The target was a YdhG-like domain-containing protein from an unclassified Cryobacterium, possibly a single domain of it.

Target sequence: MWERSAAGLRELRGVSASAGCPAPHPPIGATLATAAVVHADAATAPPLRSRQRPTPHRRRSTMELTGRDVDEFLATLDGPFVDSMRALDAIISEVFAGVTRELWEGVFWGGTEQQIIGYGHTVIARPGKPTVEWFVVGLARQKNHLSVYVNAADEDGSLVQQYKGRLGKVKVSSAAITFASIDALELDEFRALLQDAARLTPDAT

Starting minibinder sequence: MTVKEKMEAFQDEAVEELKKFAREGKISSQELSIYLQLIDQFAEDALEFAEAKDPNYRKKLYKRMDKLQNEIDIIFQELEN

This is the structural model for those sequences.
């Protein structure tokens, strides 16, 4: 675990949840990060619920493959970002030709739905745990921007971070880039990023 | 201190810990990449929560953040054991 500093998800130093404490549920880190965000914004935060019966472990992500056709999904999109979504799909599909292209859809707790076009199906082994199925590259339209997720890393860290500063007018996070339209991208560097992602994930189907 | 600054510090620390676990061989490169995506999703939701004004939307964001935080904490607990 990490230690507390100015902000963020940190375990409280000196707050021990060992020995009969309900520390595993909720874990100290989870409680502190959510509380820190709410505390910093207390004047506008919704009221926290009063005492409630503890619930079992929260569900993991509910993102699932629906079997819905990606071309149909793209054809029925309307509103902003549609042209960028279709152009980005064409570019990513060209680099990821020959691997799976499929729609992931999920209902987040609270009823929010997210839709991600996944390129390259992966099966990720975790010792002693269930495997995880996911995508190498994900394309999503968000409320106010576009997101491209890149689930590739090497000994130097995440692939997108290694491209920081090369991709144009984009925000680079730990596993994604976000931007206002395809015009924000340096397309040659974007293709290079995609090609490296494909190279780093040869077992994707 | 702003929510943005707090979330950036959280992301930096979580990312560095995950990279350390990967260098120690506790997680594979593939595991590293999906865990980084979880960190990103939580941070995005927290920043949007700080900016959102509609109380119902803020409540939905808070509940999603709580779910993501639980998943992240389980991952870190297991890696430390």

All structures and binding effects described here were computed estimates, which only experiments could confirm.

The first candidate carried p.Ile74Phe in binder helix 3, where isoleucine had rested against target Arg60. Predicted binding was weaker, and the starting design remained the parent sequence. The complex could not be modelled with confidence, so no contacts were available to explain the loss.

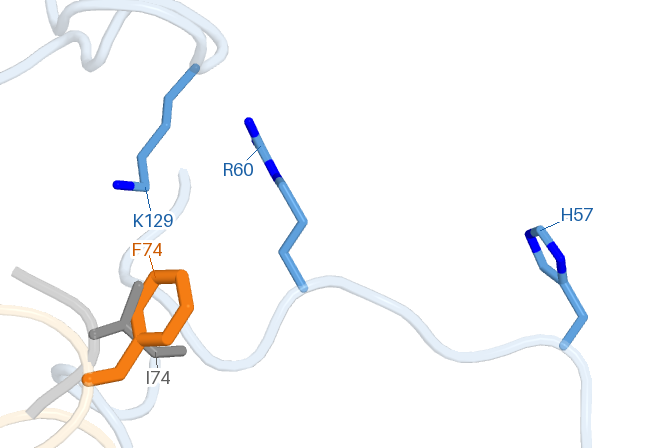
The p.Ile74Phe site with target His57, Arg60 and Lys129, showing the old side chain in gray, the new one in orange and target residues in blue. Here and below, any dashes link polar atoms that lie close in one sampled model; some don't hold up in repeat predictions, and the text doesn't count them.

The next candidate combined p.Gln37Phe in helix 2 with p.Tyr62Met in helix 3. Gln37 had hydrogen-bonded to target Trp134 and Asn151 and lain against Trp134 and Tyr149, while Tyr62 had touched target Thr34, Val38 and Leu48. The pair was superior by the score, and this design became the parent sequence. Phe37 settled among target Phe108, Trp134 and Tyr149, whereas Met62 found no lasting partner. The binder shifted, gaining a backbone hydrogen bond from its Leu36 to target Ser174 and losing the salt bridge from its Arg58 to target Asp41. An aromatic cluster plausibly suited a phenyl ring better than a polar amide, although neither replacement was tested alone.

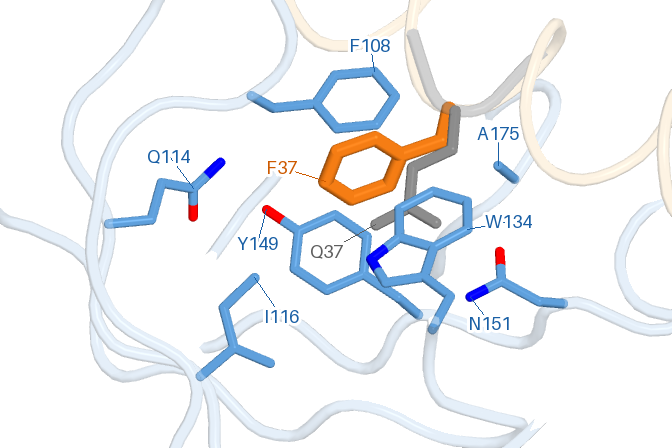
The p.Gln37Phe site with target Phe108, Trp134, Tyr149 and Asn151.

In helix 3, p.Leu68Val shortened a side chain that had lain against target Gly111. Predicted binding was essentially unchanged, and the parent sequence was kept. Valine only grazed target Trp109 in a shifted pose, suggesting that the leucine contact had contributed little.

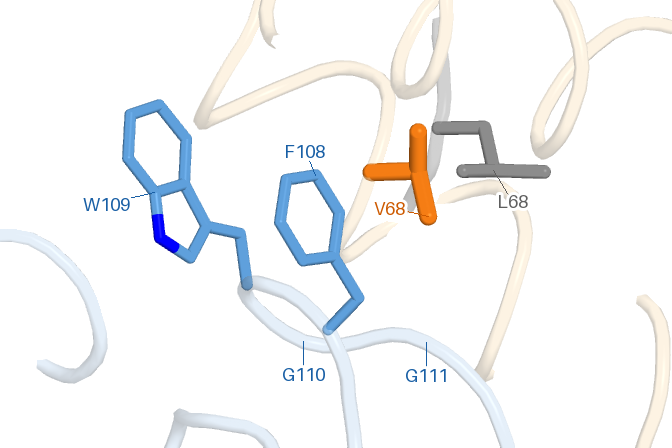
The p.Leu68Val site with target Phe108, Trp109, Gly110 and Gly111.

Near the end of the same helix, p.Gln77Ser replaced a residue with no persistent target contact. The score did not separate this candidate from the parent sequence, which was retained. Serine also lacked a partner, so the exchange probably had little bearing on the interface.

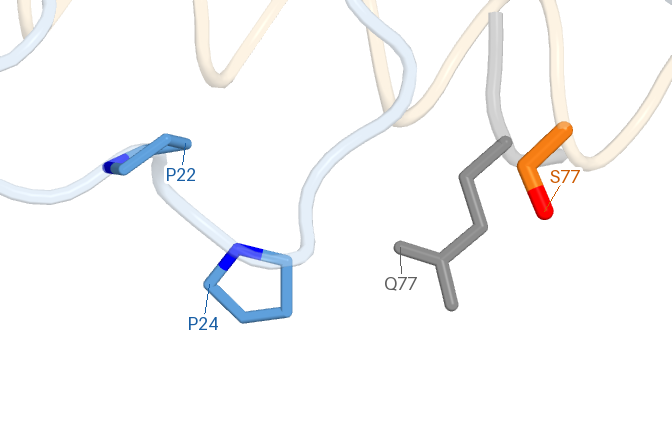
The p.Gln77Ser site with target Pro22 and Pro24.

Another candidate paired p.Met7Glu in helix 1 with p.Tyr35Asn in helix 2. Met7 had made no stable contact, while Tyr35 had leaned on target Trp109. Predicted binding was weaker, and both replacements were dropped. Glu7 brushed target Leu9 and Asn35 had no regular partner, although binder Glu44 gained hydrogen bonds to target Ser147 and Tyr149 as the pose moved. Losing the aromatic contact with tryptophan was a plausible cost, but the new charge at position 7 could also have mattered.

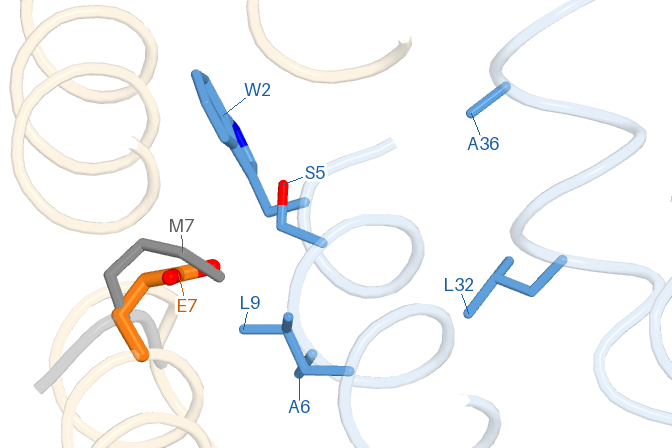
The p.Met7Glu site with target Trp2, Leu9 and neighbouring residues.

Two helix 2 replacements, p.Tyr35Glu and p.Phe42Ile, were then made together. Tyr35 had contacted target Trp109, and Phe42 had no consistent partner in the parent sequence. This candidate was far inferior by the score and was discarded. Glu35 formed a salt bridge with target Arg126 and Ile42 met target Leu9, but the displaced binder lost the contacts of its Arg64 and Lys67 with target Thr112 and Gly110. An exposed salt bridge may have been poor compensation for aromatic packing, though the tyrosine's share of the loss was again not isolated.

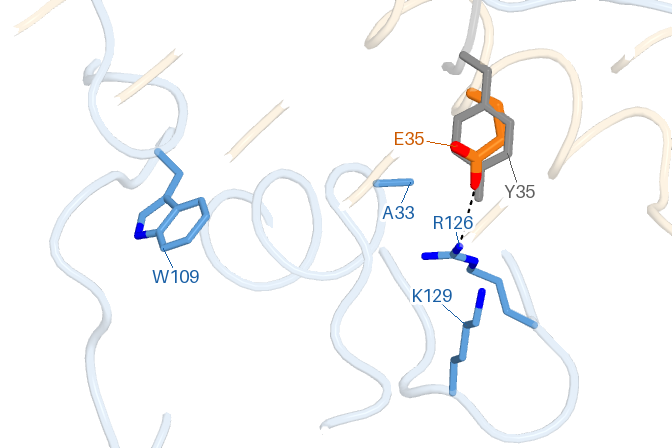
The p.Tyr35Glu site with target Trp109, Arg126 and Lys129.

With p.Asp66Met, a helix 3 residue that had no steady hold on the target became hydrophobic. Predicted binding stayed level, leaving the parent sequence in place. Methionine reached target Leu48, and binder Met7 picked up target Ala33 and Val37, while the hydrogen bond between binder Leu36 and target Ser174 disappeared. These gains and losses may have cancelled out.

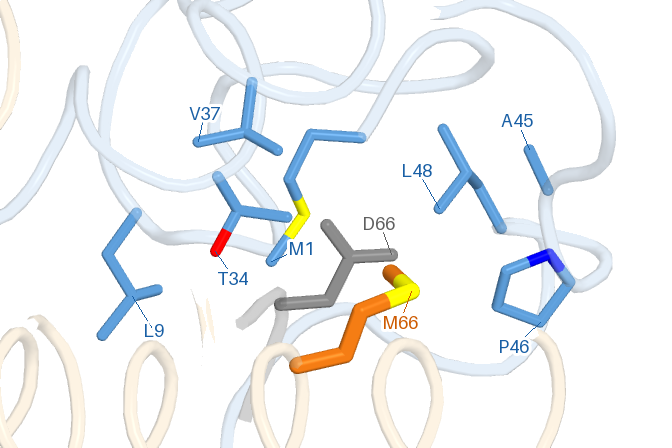
The p.Asp66Met site with target Thr34, Val37 and Leu48.

Also in helix 3, p.Gln69Tyr enlarged a residue that had only skimmed target Ala6, Leu9 and Val37. The candidate was comparable by the score and was not adopted. Tyrosine lay against target Leu9, Arg13 and Ile28 and hydrogen-bonded to Arg13, while binder Lys67 left target Gly110. Extra contact with the target's N-terminal stretch apparently brought no net benefit.

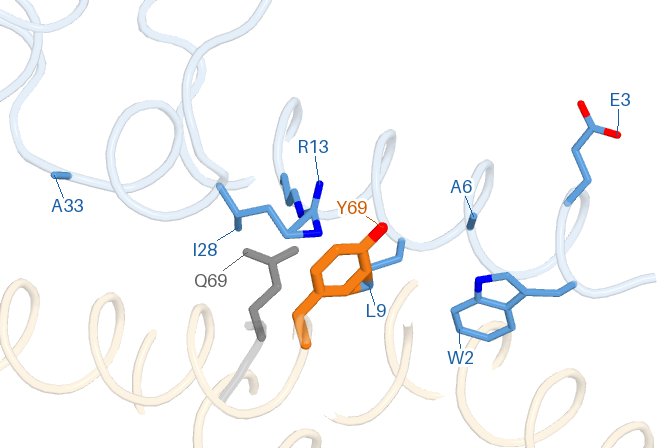
The p.Gln69Tyr site with target Ala6, Leu9, Arg13 and Ile28.

Early in helix 2, p.Ser29Tyr replaced a small residue that had just reached target Ala153. Predicted binding was stronger, and the replacement joined the parent sequence. Tyrosine extended along the target loop formed by Ala153, Asp154 and Glu155. Its broad ring probably covered surface that serine could not, with a hydroxyl compatible with the polar surroundings. The gain came despite a shift that removed the hydrogen bond between binder Leu36 and target Ser174.

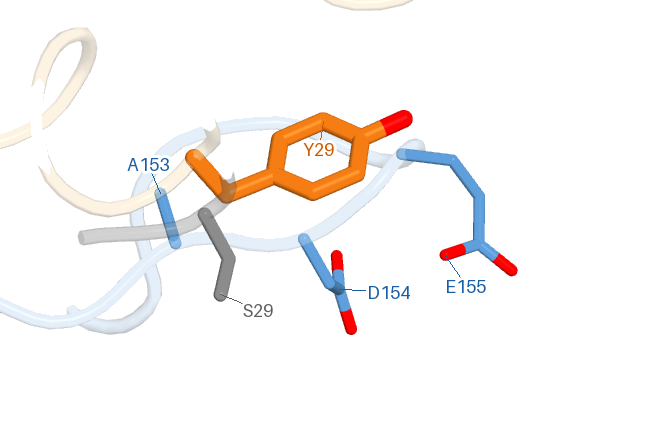
The p.Ser29Tyr site with target Ala153, Asp154 and Glu155.

Two positions along, p.Glu31Tyr altered a residue that had rested against target Arg126. Predicted binding was much weaker, so glutamate stayed. Tyrosine touched target Ile124, Arg126 and Val132 and hydrogen-bonded to Arg126, but binder Tyr29 lost target Ala153 and binder Ile34 lost target Val132. The ring may have pushed helix 2 out of position, and it also removed a negative charge beside the arginine.

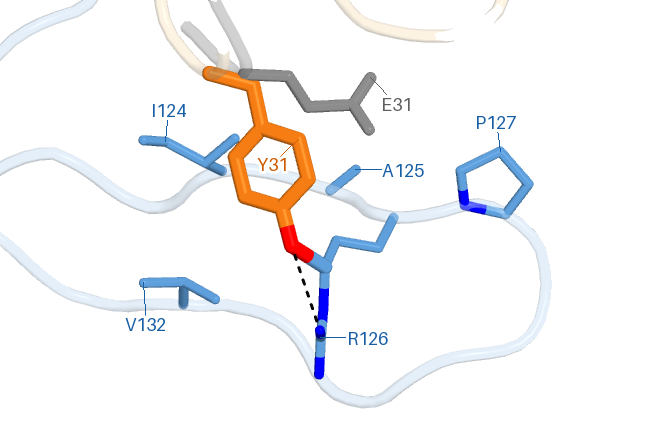
The p.Glu31Tyr site with target Ile124, Arg126 and Val132.

The replacement p.Asp66Asn neutralized the helix 3 aspartate, which still had no regular target partner. By the score it made no real difference, and the parent sequence stood. Asparagine likewise stayed free of the target, while binder Ser33 exchanged packing against target Ala152 for a hydrogen bond to its backbone. Together with the methionine result, this suggested that the charge at position 66 mattered little.

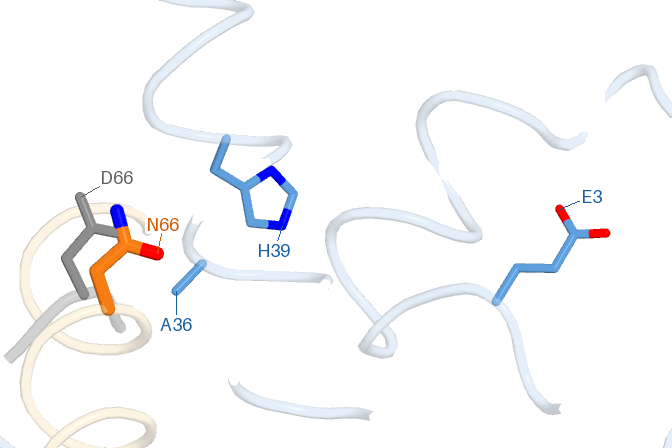
The p.Asp66Asn site with target Glu3, Ala36 and His39.

Nearby, p.Arg64Asn shortened a helix 3 side chain that had lain against target Gly110 and Thr112. This candidate was superior by the score and became the parent sequence. Asparagine sat against target Gly111 and hydrogen-bonded to its backbone. In the adjusted pose, binder Leu36, Glu44 and Asp45 gained hydrogen bonds to target Ser174, Tyr149 and the Thr112 backbone, respectively. Glycines leave a loop's backbone accessible, and a short amide probably fitted there more closely than arginine, helping helix 2 to settle as well.

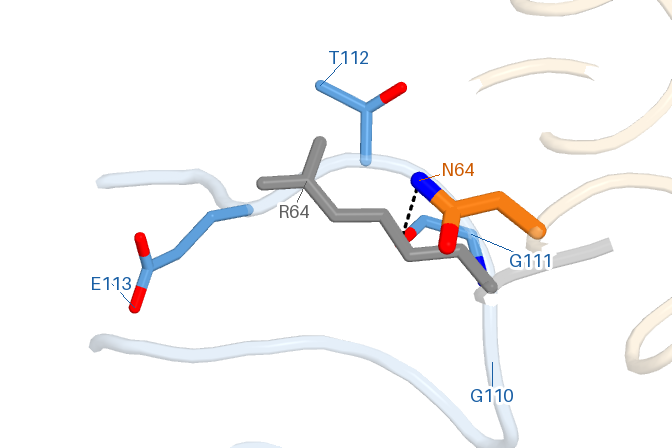
The p.Arg64Asn site with target Gly110, Gly111, Thr112 and Glu113.

Back in helix 2, p.Ile34Phe enlarged a residue that had nestled against target Ile124 and Val132. The candidate proved inferior by the score, and isoleucine was retained. Phenylalanine kept both partners and added target Trp109 and Trp134. However, binder Tyr35 lost target Trp109, binder Leu38 lost target Phe108, and binder Gln41 lost its hydrogen bond to target Gln114. The larger side chain seemed to have made its contacts at its neighbours' expense.

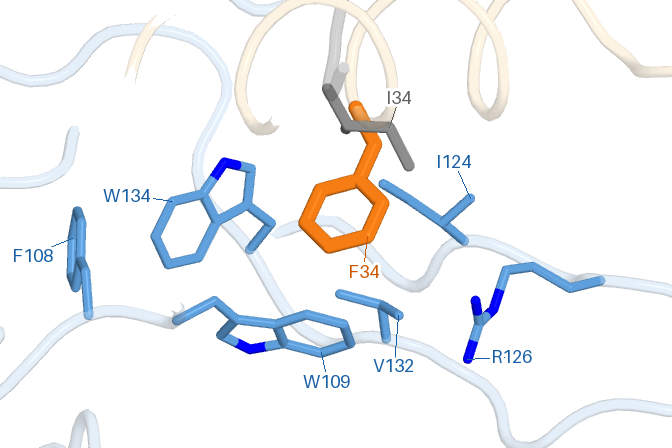
The p.Ile34Phe site with target Trp109, Ile124, Val132 and Trp134.

In helix 1, p.Phe10Ile removed a ring that had touched target Trp2. Predicted binding held about steady, and the parent sequence was unchanged. Isoleucine met target Gly8 and Leu9 instead, while binder Met7 reached target Leu12. The target's N-terminal stretch appeared to accept alternative hydrophobic contacts without a clear preference.

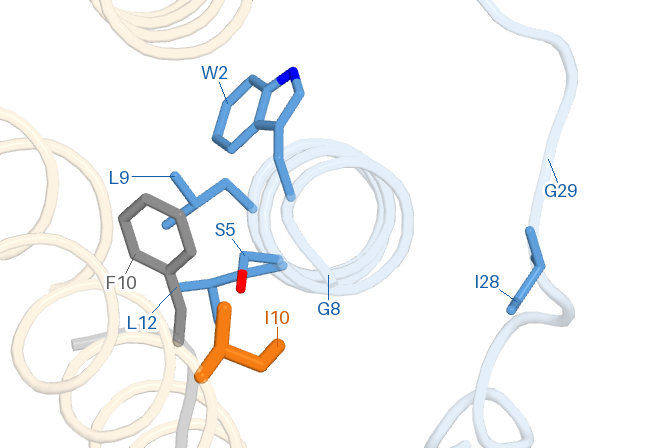
The p.Phe10Ile site with target Trp2, Gly8 and Leu9.

A further candidate joined p.Lys6Glu in helix 1 to p.Lys59Arg in helix 3. Lys6 had lightly touched target Glu11 and Leu12, and Lys59 had no stable contact. The score was much the same, so neither replacement was carried forward. Glu6 grazed target Leu32, Ala35 and Ala36, and Arg59 remained unengaged. Binder Arg58 regained its salt bridge with target Asp41 in the altered pose, but such peripheral contacts seemed to count for little.

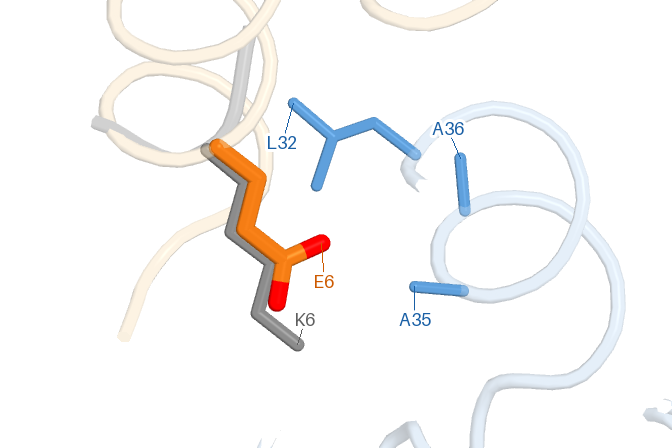
The p.Lys6Glu site with target Leu32, Ala35 and Ala36, with the old binder overlaid on the new pose.

In the middle of helix 2, p.Leu38Tyr replaced a leucine that had packed against target Phe108 and Trp109. Predicted binding was weaker, and the parent sequence was kept. Tyrosine made only glancing contact with those residues and with target Val132. Binder Asn64 and Leu68 reached target Trp109, but binder Ile34 and Tyr35 lost target Val132 and Trp109, and the hydrogen bond from binder Gln41 to target Gln114 broke. The longer, polar-tipped ring probably did not fit the space that leucine had filled.

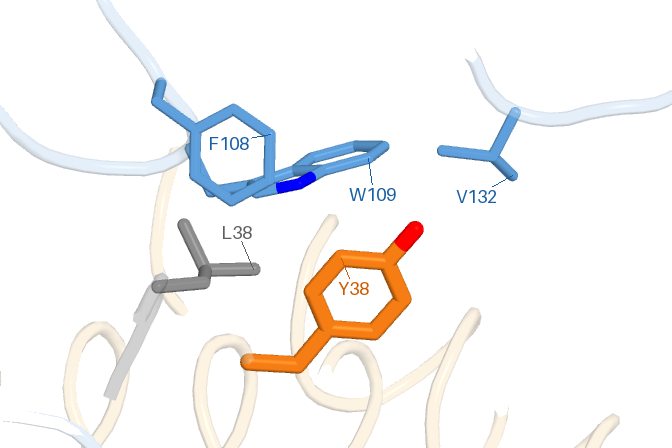
The p.Leu38Tyr site with target Phe108, Trp109 and Val132.

The best design overall carried p.Ser29Tyr, p.Gln37Phe, p.Tyr62Met and p.Arg64Asn. Its predicted binding was far stronger than that of the starting design, and its interface was modelled with confidence.

Final sequence: MTVKEKMEAFQDEAVEELKKFAREGKISYQELSIYLFLIDQFAEDALEFAEAKDPNYRKKLMKNMDKLQNEIDIIFQELEN

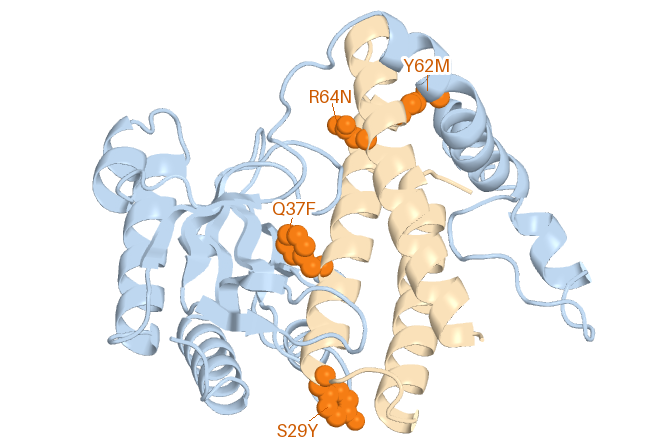
The final complex, with the target in pale blue, the binder in pale orange and the side chains that differ from the start as orange spheres.

Taken together, the predictions favored a binder whose helix 2 carried the interface with closely fitted hydrophobic side chains. These were Phe37 among target Phe108, Trp134 and Tyr149, Tyr35 against target Trp109, and the aliphatic Ile34 and Leu38 against target Ile124/Val132 and Phe108/Trp109. The evidence for Phe37 and Tyr35 came only from paired replacements. Around this core, the models preferred a broad ring at binder position 29 along target residues 153 to 155, glutamate at 31 beside target Arg126, and a short amide at 64 against the target Gly111 backbone. Binder Asp40, Gln41, Glu44 and Asp45 supplied hydrogen bonds to target Ser173, Gln114, Tyr149 and Thr112, though none was varied.

The predictions argued against larger aromatic residues at binder positions 31, 34 and 38, where neighbouring contacts were lost, against phenylalanine at 74, and, less certainly, against small or acidic residues at 35. They were indifferent to the replacements tried at 6, 10, 59, 66, 68, 69 and 77, and favored new contacts chiefly when helix 2 kept its fit against the target's aromatic patch.